# A nanobody at the surface of ThiS

The target was the thiamine biosynthesis protein ThiS from Saccharospirillaceae.

Target sequence: MVTVSFTENLQKHLRCDAVTVKPGTLDEVLAQVFEDYPSLAGYVLDDQGELRKHVMLAIDQQLVQGALPRGQRLDQGSRLHIMQALSGG

Starting nanobody, numbered sequentially along the chain: QVQLVESGGGLVQAGGSLRLSCAASGFTLPPILMAWFRRAPGKEREFVAAIDLNLDIPFYTDSVKGRFTISRDHAKNTVSLQMNSLRPEDTAVYYCATRAYGDDSAYWGQGTRVTVSA

This is the structural model for those sequences.
Amino acid sequence: MVTVSFTENLQKHLRCDAVTVKPGTLDEVLAQVFEDYPSLAGYVLDDQGELRKHVMLAIDQQLVQGALPRGQRLDQGSRLHIMQALSGG
Amino acid sequence: QVQLVESGGGLVQAGGSLRLSCAASGFTLPPILMAWFRRAPGKEREFVAAIDLNLDIPFYTDSVKGRFTISRDHAKNTVSLQMNSLRPEDTAVYYCATRAYGDDSAYWGQGTRVTVSA
Repeated sequence: MVTVSFTENLQKHLRCDAVTVKPGTLDEVLAQVFEDYPSLAGYVLDDQGELRKHVMLAIDQQLVQGALPRGQRLDQGSRLHIMQALSGG
Repeated sequence: QVQLVESGGGLVQAGGSLRLSCAASGFTLPPILMAWFRRAPGKEREFVAAIDLNLDIPFYTDSVKGRFTISRDHAKNTVSLQMNSLRPEDTAVYYCATRAYGDDSAYWGQGTRVTVSA
């Protein structure tokens, strides 16, 4: 299973909790999260399906930079951590 | 009130190590995230590493992952950045930053200079 977790401020703001989902590509992992919490999709992704600038993602302790790596696989035991950006940059 | 104070910068040869510290004080609510950013001469400030203070989850930019380790000392309310295998391109002023209230405003330290000589 893949663990998807959030910083505490996002859990409170968006009324969500950490979930465990099936391994898959980043797209497939996010789709499972959005089934549990449909309102997260608009917060995390823009109309083009790219990461919004107020959001940071980390896959297995590495910050996602540049274009969202939709096809990158998250294997058994991987973590996706979702955070609000510090400096809007 | 809120203060972030960096320490541990200095001059070191390539391949060497430094440990930076960030001491935080003056918060009415606990910080959520502590991060390190750096600014090299003539460049924009860039993200280096951060730690989620509730879950103790660290994360890094590509260029430092495997060489730098961010950690916190729960007893001292400090966050450290252990920088190993330093390269000349790591030369920068390093700033710690935090968010405590969930707004877009972050609190920043004054920075500590790291110089890595060839």

All structures and effects on binding described here are a model's predictions, plausible perhaps, but not measured.

## CDR2 and the target surface around His81

The first trial made the edit Asp52Thr in the binder's CDR2. Asp52 lay against His81, on a strand of the target, and formed a hydrogen bond with it. The edit was predicted to be very harmful, and the starting design remained the parent sequence, the best so far and the basis for the next edit. The variant could not be placed reliably on the target. Threonine is neutral and branches close to the backbone, so it probably could not meet the histidine as the carboxylate had.

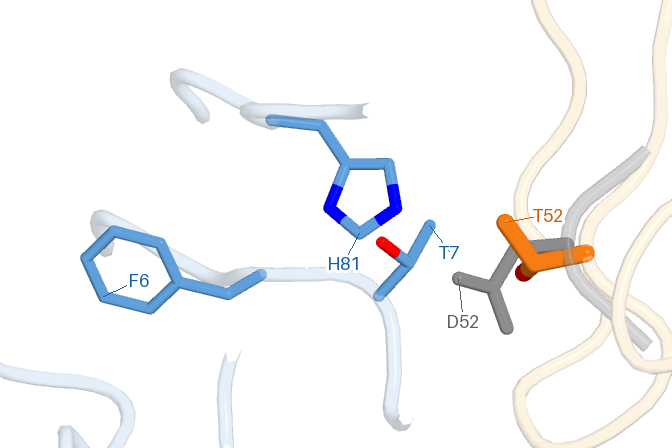
Asp52Thr laid onto the parent's pose near target Phe6, Thr7 and His81, with the old side chain gray, the new one orange and target residues blue. Only one of the repeated predictions is pictured each time, with dashes for its possible hydrogen bonds; some don't hold up in repeat predictions, and the text doesn't count them.

Asn54Tyr changed a residue farther along the loop that only grazed target Glu8. This variant ranked lower than the parent sequence and was set aside. Tyrosine made the same marginal contact, so the larger ring added nothing visible to the interface, and the contacts did not explain the decline.

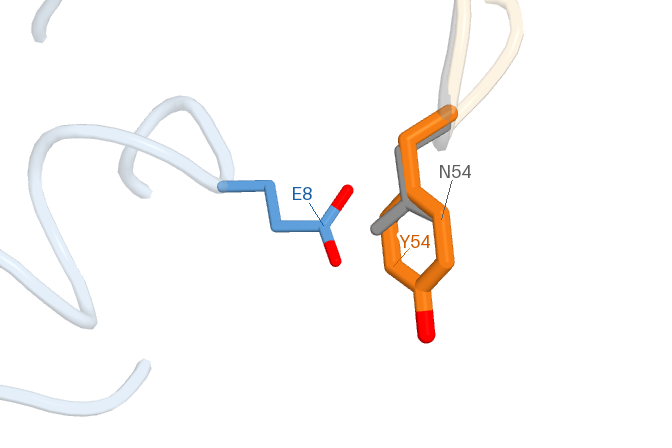
Asn54Tyr beside target Glu8.

Pro58Ala replaced a CDR2 proline that rested on target Gln61. The edit was predicted to be helpful and entered the parent sequence. Alanine itself only brushed target Asp60 and Gln61, but binder Asn54 gained a hydrogen bond to target Glu8, and binder Tyr60 settled against target Gln61. Binder Lys65 lost its hydrogen bond to the backbone of target Asp60. Removing the proline ring may have freed the backbone enough for neighbouring residues to fit better.

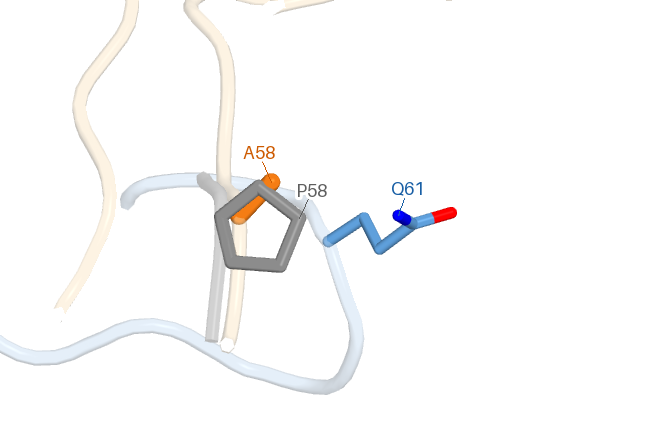
Pro58Ala beside target Gln61.

## The target segment from Met83 to Leu86

In CDR3, Arg99Gly removed a side chain that lay along target Gln84 and Leu86, at a position hydrogen-bonded to the backbone of target Ala85. The variant ranked far lower than the parent sequence. Glycine kept only a faint contact with Leu86, and new hydrogen bonds from binder Ala58 and Lys65 to target Gln61 and Asp60, respectively, did not compensate. The likely costs were an empty space at the interface and a more flexible base for CDR3.

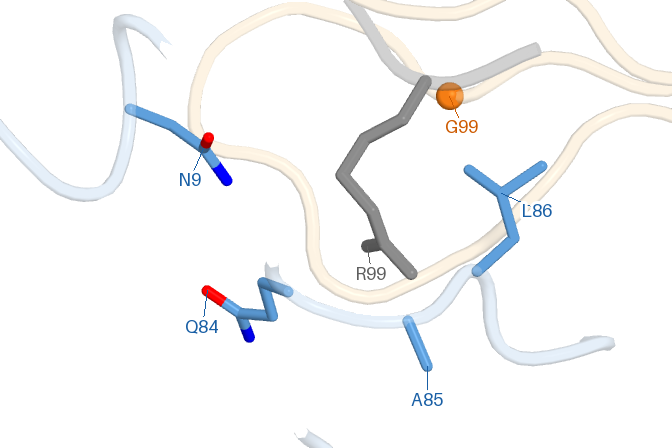
Arg99Gly with target Asn9, Gln84, Ala85 and Leu86.

Phe59Gln altered the CDR2 residue whose ring sat among target Ala58, Gln61, Leu63 and Met83. It was predicted to be severely harmful, and phenylalanine stayed. No dependable arrangement of the complex emerged for the variant. This patch of the target is largely nonpolar, and an amide buried there would presumably give up its water without finding adequate hydrogen-bond partners.

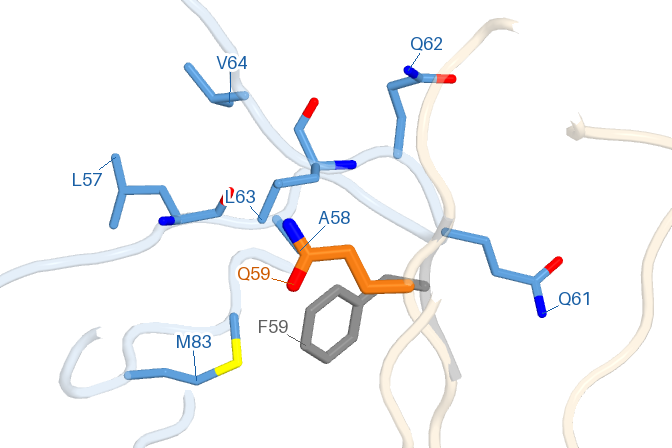
Phe59Gln superimposed on the parent's pose, among target Ala58, Gln61, Leu63 and Met83.

The next trial, Leu33Ile, moved the branch point of a CDR1 side chain in contact with target Leu86. The ranking hardly changed, and the edit was not carried forward. Isoleucine still met Leu86, and binder Trp108 gained contact with target Ser87. Meanwhile binder Asp52 lost its close fit against target His81, and binder Asn54 its hydrogen bond to target Glu8. Either aliphatic isomer seemed able to cover the target leucine.

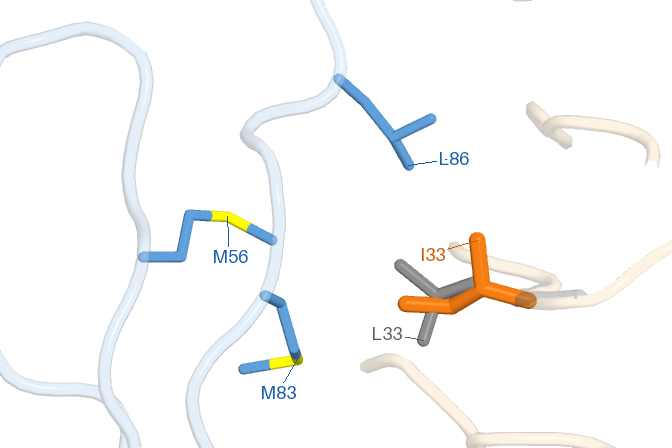
Leu33Ile with target Met56, Met83 and Leu86.

Arg99His returned to the CDR3 arginine that touched target Gln84, Ala85 and Leu86. This edit was predicted to be harmless, though without a gain that would change the parent sequence. Histidine preserved the contacts with Gln84 and Leu86 but lacked the hydrogen bond to the Ala85 backbone. Packing also loosened between binder Asp52 and target His81, and between binder Tyr60 and target Gln61. Set beside glycine, histidine suggested that a side chain able to reach the target mattered more than arginine's particular hydrogen bond.

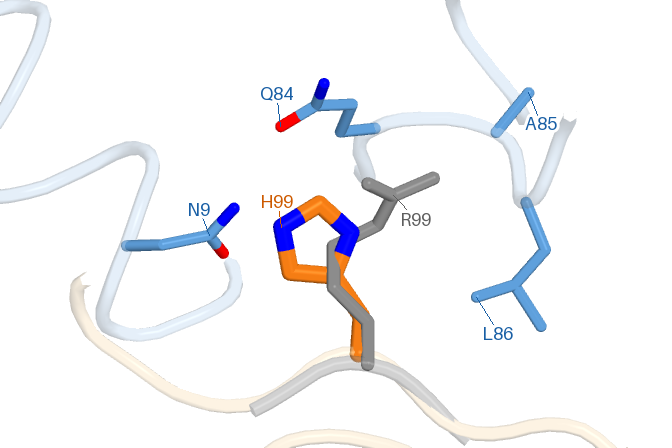
Arg99His with target Asn9, Gln84, Ala85 and Leu86.

## The target helix bearing Glu8, Asn9 and Lys12

Tyr101His put a smaller ring in CDR3, where tyrosine leaned on target Glu8, Asn9 and Lys12. The variant ranked level with the parent sequence, which was retained. Histidine exchanged that broad contact for a hydrogen bond to Lys12. Either the two kinds of interaction were of similar worth, or neither contributed much.

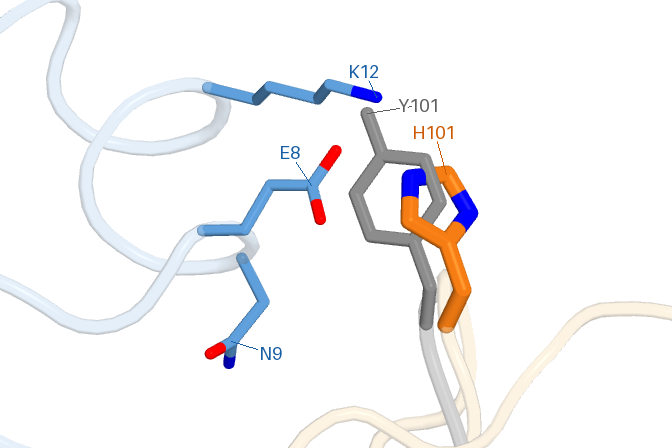
Tyr101His facing target Glu8, Asn9 and Lys12.

In CDR1, Ile32Gln introduced a polar side chain where isoleucine touched target Thr7 and Asn9. The edit was predicted to be harmful and was dropped. Glutamine lay against target Glu8 and Asn9 and formed a hydrogen bond to the Asn9 backbone, but the Thr7 contact disappeared, as did the packing of binder Tyr60 against target Gln61. The new bond probably did not repay the cost of dehydrating and ordering a flexible amide in place of a compact nonpolar group.

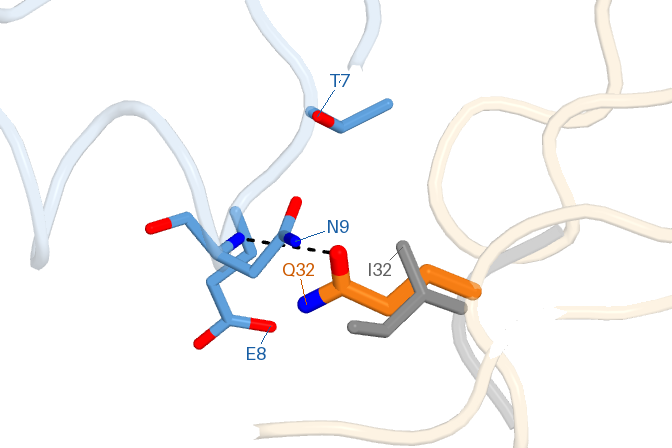
Ile32Gln with target Thr7, Glu8 and Asn9.

Tyr101Arg placed a positive charge where the binder's tyrosine spanned target Glu8, Asn9 and Lys12. It ranked neither higher nor lower, and tyrosine stayed. Arginine lay against Glu8 and formed a salt bridge with it, while the contacts with Asn9 and Lys12 lapsed and binder Asp52 fitted less closely to target His81. Salt bridges exposed to water often yield little net benefit, which may have been the case here.

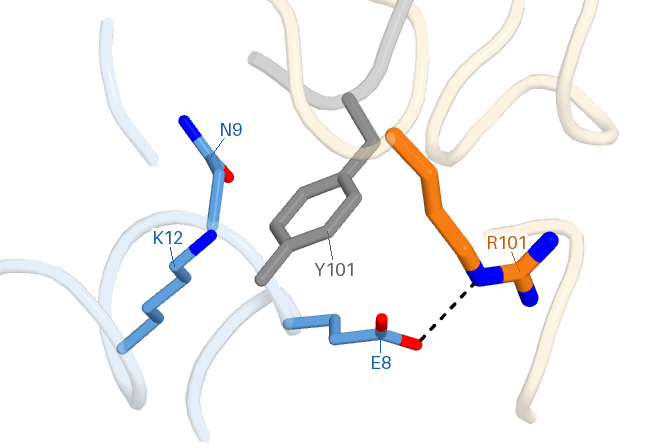
Tyr101Arg facing target Glu8, Asn9 and Lys12.

## The CDR2 and CDR3 flanks of the interface

Ile57Phe enlarged a CDR2 side chain that rested on the target's strand residues Arg79 and His81. The variant ranked higher and became the parent sequence, now carrying Ile57Phe/Pro58Ala. Phenylalanine kept those contacts and extended to target Asp60. The backbone of binder Ala58 gained a hydrogen bond to target Gln61, although binder Tyr60 no longer packed against that residue. A broad, flat ring probably covered the planar groups of arginine and histidine better than a branched chain could.

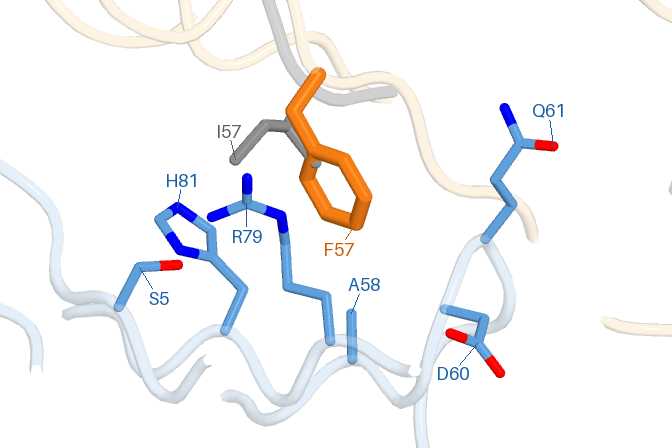
Ile57Phe with target Asp60, Gln61, Arg79 and His81.

Tyr101Ala cut back the CDR3 tyrosine, which in the new parent sequence packed only against target Glu8. Losing the ring was predicted to be harmless, but the edit was not adopted. Alanine scarcely reached Glu8, and binder Ile32 gained contact with that glutamate as binder Asn54 lost it. Tolerance of so large a deletion implied that the ring contributed little.

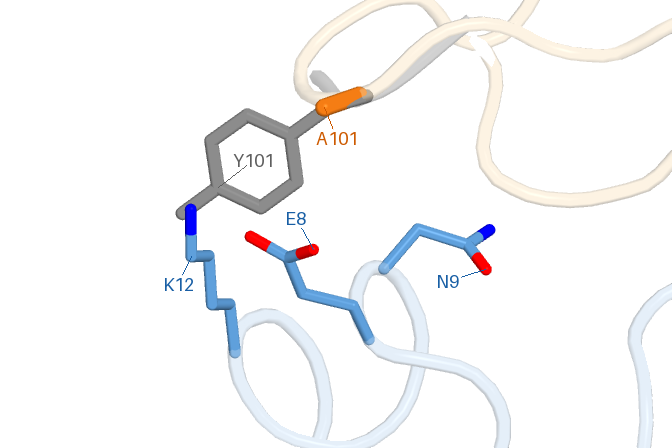
Tyr101Ala near target Glu8, Asn9 and Lys12.

Phe59Leu put an aliphatic group in place of the CDR2 ring seated among target Ala58, Gln61, Leu63 and Met83. The variant ranked about equal to the parent sequence, which kept phenylalanine. Leucine reached the same target residues, and binder Phe57 added a contact with Gln61. Together with the glutamine variant, this suggested that the site needed nonpolar bulk, whether aromatic or not.

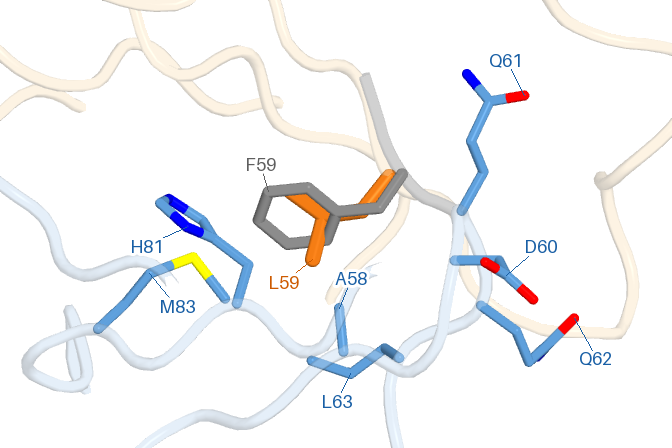
Phe59Leu among target Ala58, Gln61, Leu63 and Met83.

With Tyr101Met, a flexible chain replaced the CDR3 ring beside target Glu8. The predicted effect was neutral, and the parent sequence stood. Methionine stretched across target Glu8, Asn9 and Lys12. However, the backbones of binder Ala100 and Gly102 lost their hydrogen bonds to Asn9, and binder Asn54 lost contact with Glu8. Wider side-chain coverage may have been offset by a poorer fit of the loop's backbone.

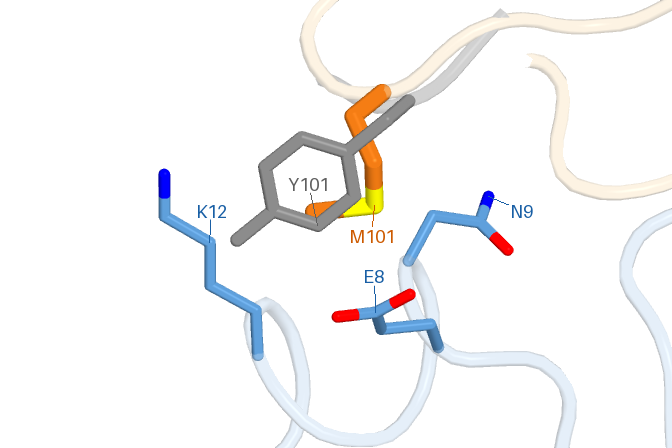
Tyr101Met facing target Glu8, Asn9 and Lys12.

Arg99Glu reversed the charge of the CDR3 residue that lay on target Gln84 and Leu86 and bonded to the backbone of target Ala85. The reversal was predicted to be helpful, and it joined Ile57Phe/Pro58Ala in the parent sequence. Glutamate gave up arginine's partners for target Asn9, which it both touched and hydrogen-bonded. In the binder's framework, Arg45 and Trp108 gained hydrogen bonds to the backbone of target Gly88 and Ser87, respectively. The shorter side chain may have secured the helix while leaving the target's C-terminal tail room to settle against the framework.

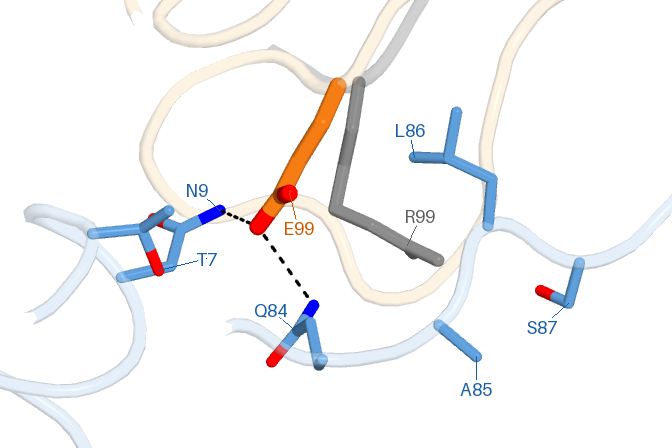
Arg99Glu with target Asn9, Gln84, Ala85, Leu86 and Ser87.

Tyr101Ala was then tried with binder Glu99 in place, where the tyrosine contacted target Glu8 and Lys12. The ranking was again essentially unchanged, and tyrosine was retained. Alanine made only glancing contact with target Glu8 and Asn9. The ring thus appeared dispensable whether the binder had arginine or glutamate at position 99.

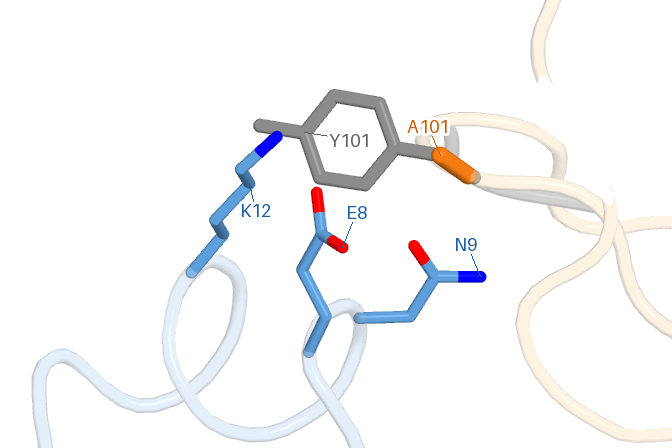
Tyr101Ala beside target Glu8, Asn9 and Lys12.

Phe57Asn substituted a small amide for the CDR2 ring that covered target Asp60, Arg79 and His81. The variant ranked far lower and was discarded. Asparagine only just reached His81, and a new contact between binder Phe59 and that histidine did not make up the difference. The result supported the inference that this stretch of the target favored broad coverage by a large side chain.

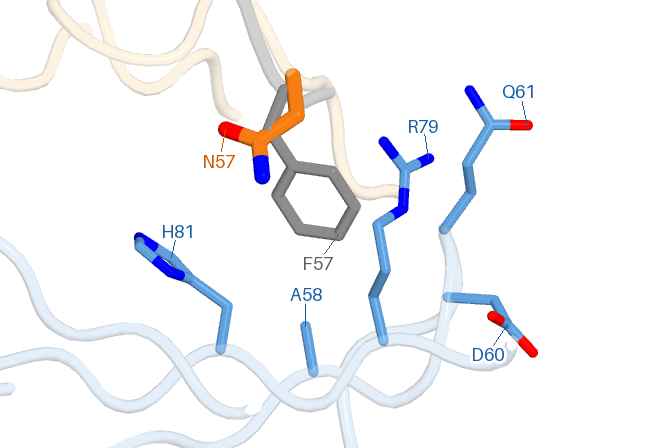
Phe57Asn with target Asp60, Gln61, Arg79 and His81.

Phe57Tyr added a hydroxyl to the same ring over target Asp60, Arg79 and His81. It was predicted to be harmless, without displacing the parent sequence. Tyrosine stayed on Arg79 and His81 and traded the Asp60 contact for one with target Gln61, including a hydrogen bond to its backbone. The aromatic surface common to both residues seemed to be what counted, since the extra bond brought no evident advantage.

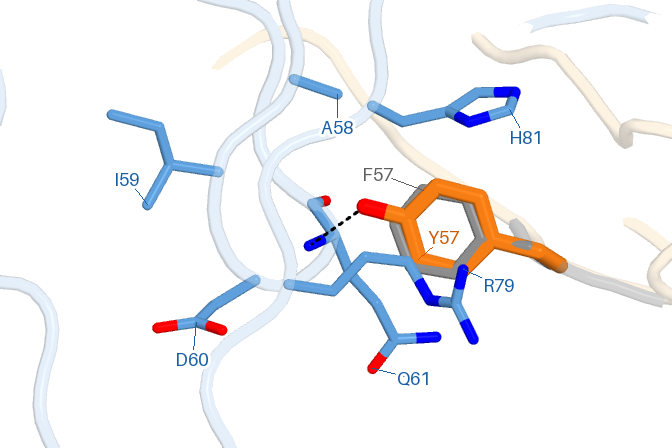
Phe57Tyr with target Asp60, Gln61, Arg79 and His81.

Ser105Asp introduced a negative charge at a CDR3 position that merely skirted target Ser87. The variant ranked alongside the parent sequence and was not kept. Aspartate remained just as peripheral, presumably facing enough water to accommodate its charge.

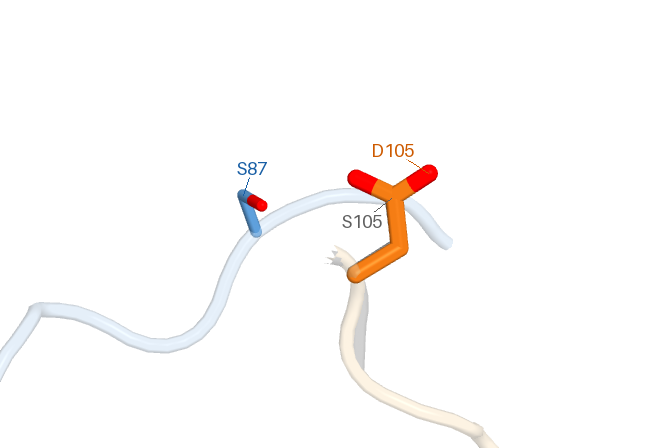
Ser105Asp beside target Ser87.

## The interface as a whole

The best design carried Ile57Phe/Pro58Ala/Arg99Glu. It ranked far higher than the starting design, and its interface was predicted with confidence.

Final sequence: QVQLVESGGGLVQAGGSLRLSCAASGFTLPPILMAWFRRAPGKEREFVAAIDLNLDFAFYTDSVKGRFTISRDHAKNTVSLQMNSLRPEDTAVYYCATEAYGDDSAYWGQGTRVTVSA

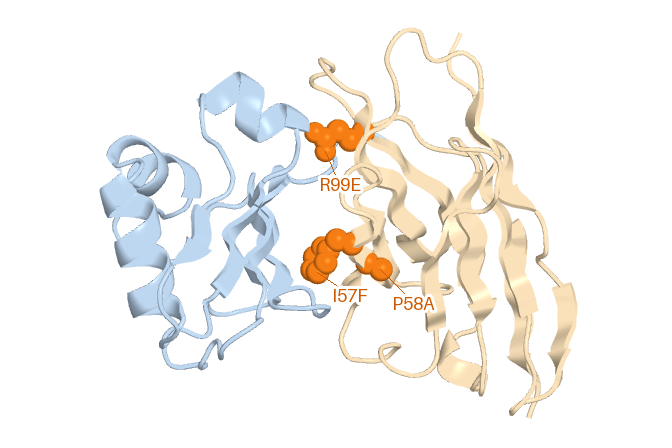
The whole final complex, with the target pale blue, the binder pale orange and the side chains changed by Ile57Phe/Pro58Ala/Arg99Glu as orange spheres.

The predictions favored a binder anchored through CDR2. Position 57 did best with an aromatic ring, phenylalanine or tyrosine, over target Arg79 and His81. Position 59 called for a sizeable nonpolar group, phenylalanine or leucine, against target Ala58, Leu63 and Met83. Aspartate at position 52, hydrogen-bonded to target His81, was strongly preferred to threonine. Alanine was preferred to proline at position 58, close to where the backbone of binder Tyr60 paired with that of target Gln61 and Leu63.

Toward the target's helix and tail, the predictions favored glutamate at binder position 99, bonded to target Asn9, with isoleucine at position 32 beside the helix and leucine or isoleucine at position 33 against target Leu86. The binder's framework residues Phe37, Arg45 and Trp108 also met the tail in the model, although no trial edited them. Position 101 accepted side chains of very different size and charge, and position 105 accepted aspartate, with no gain at either.

For predicted binding, the edits most to be avoided were threonine at binder position 52, polar amides at positions 57 and 59, and glycine at position 99, followed by glutamine at position 32 and tyrosine at position 54. An added hydrogen bond or salt bridge did not by itself ensure a higher ranking, and the predictions favored keeping large, mostly nonpolar side chains over the target's strands.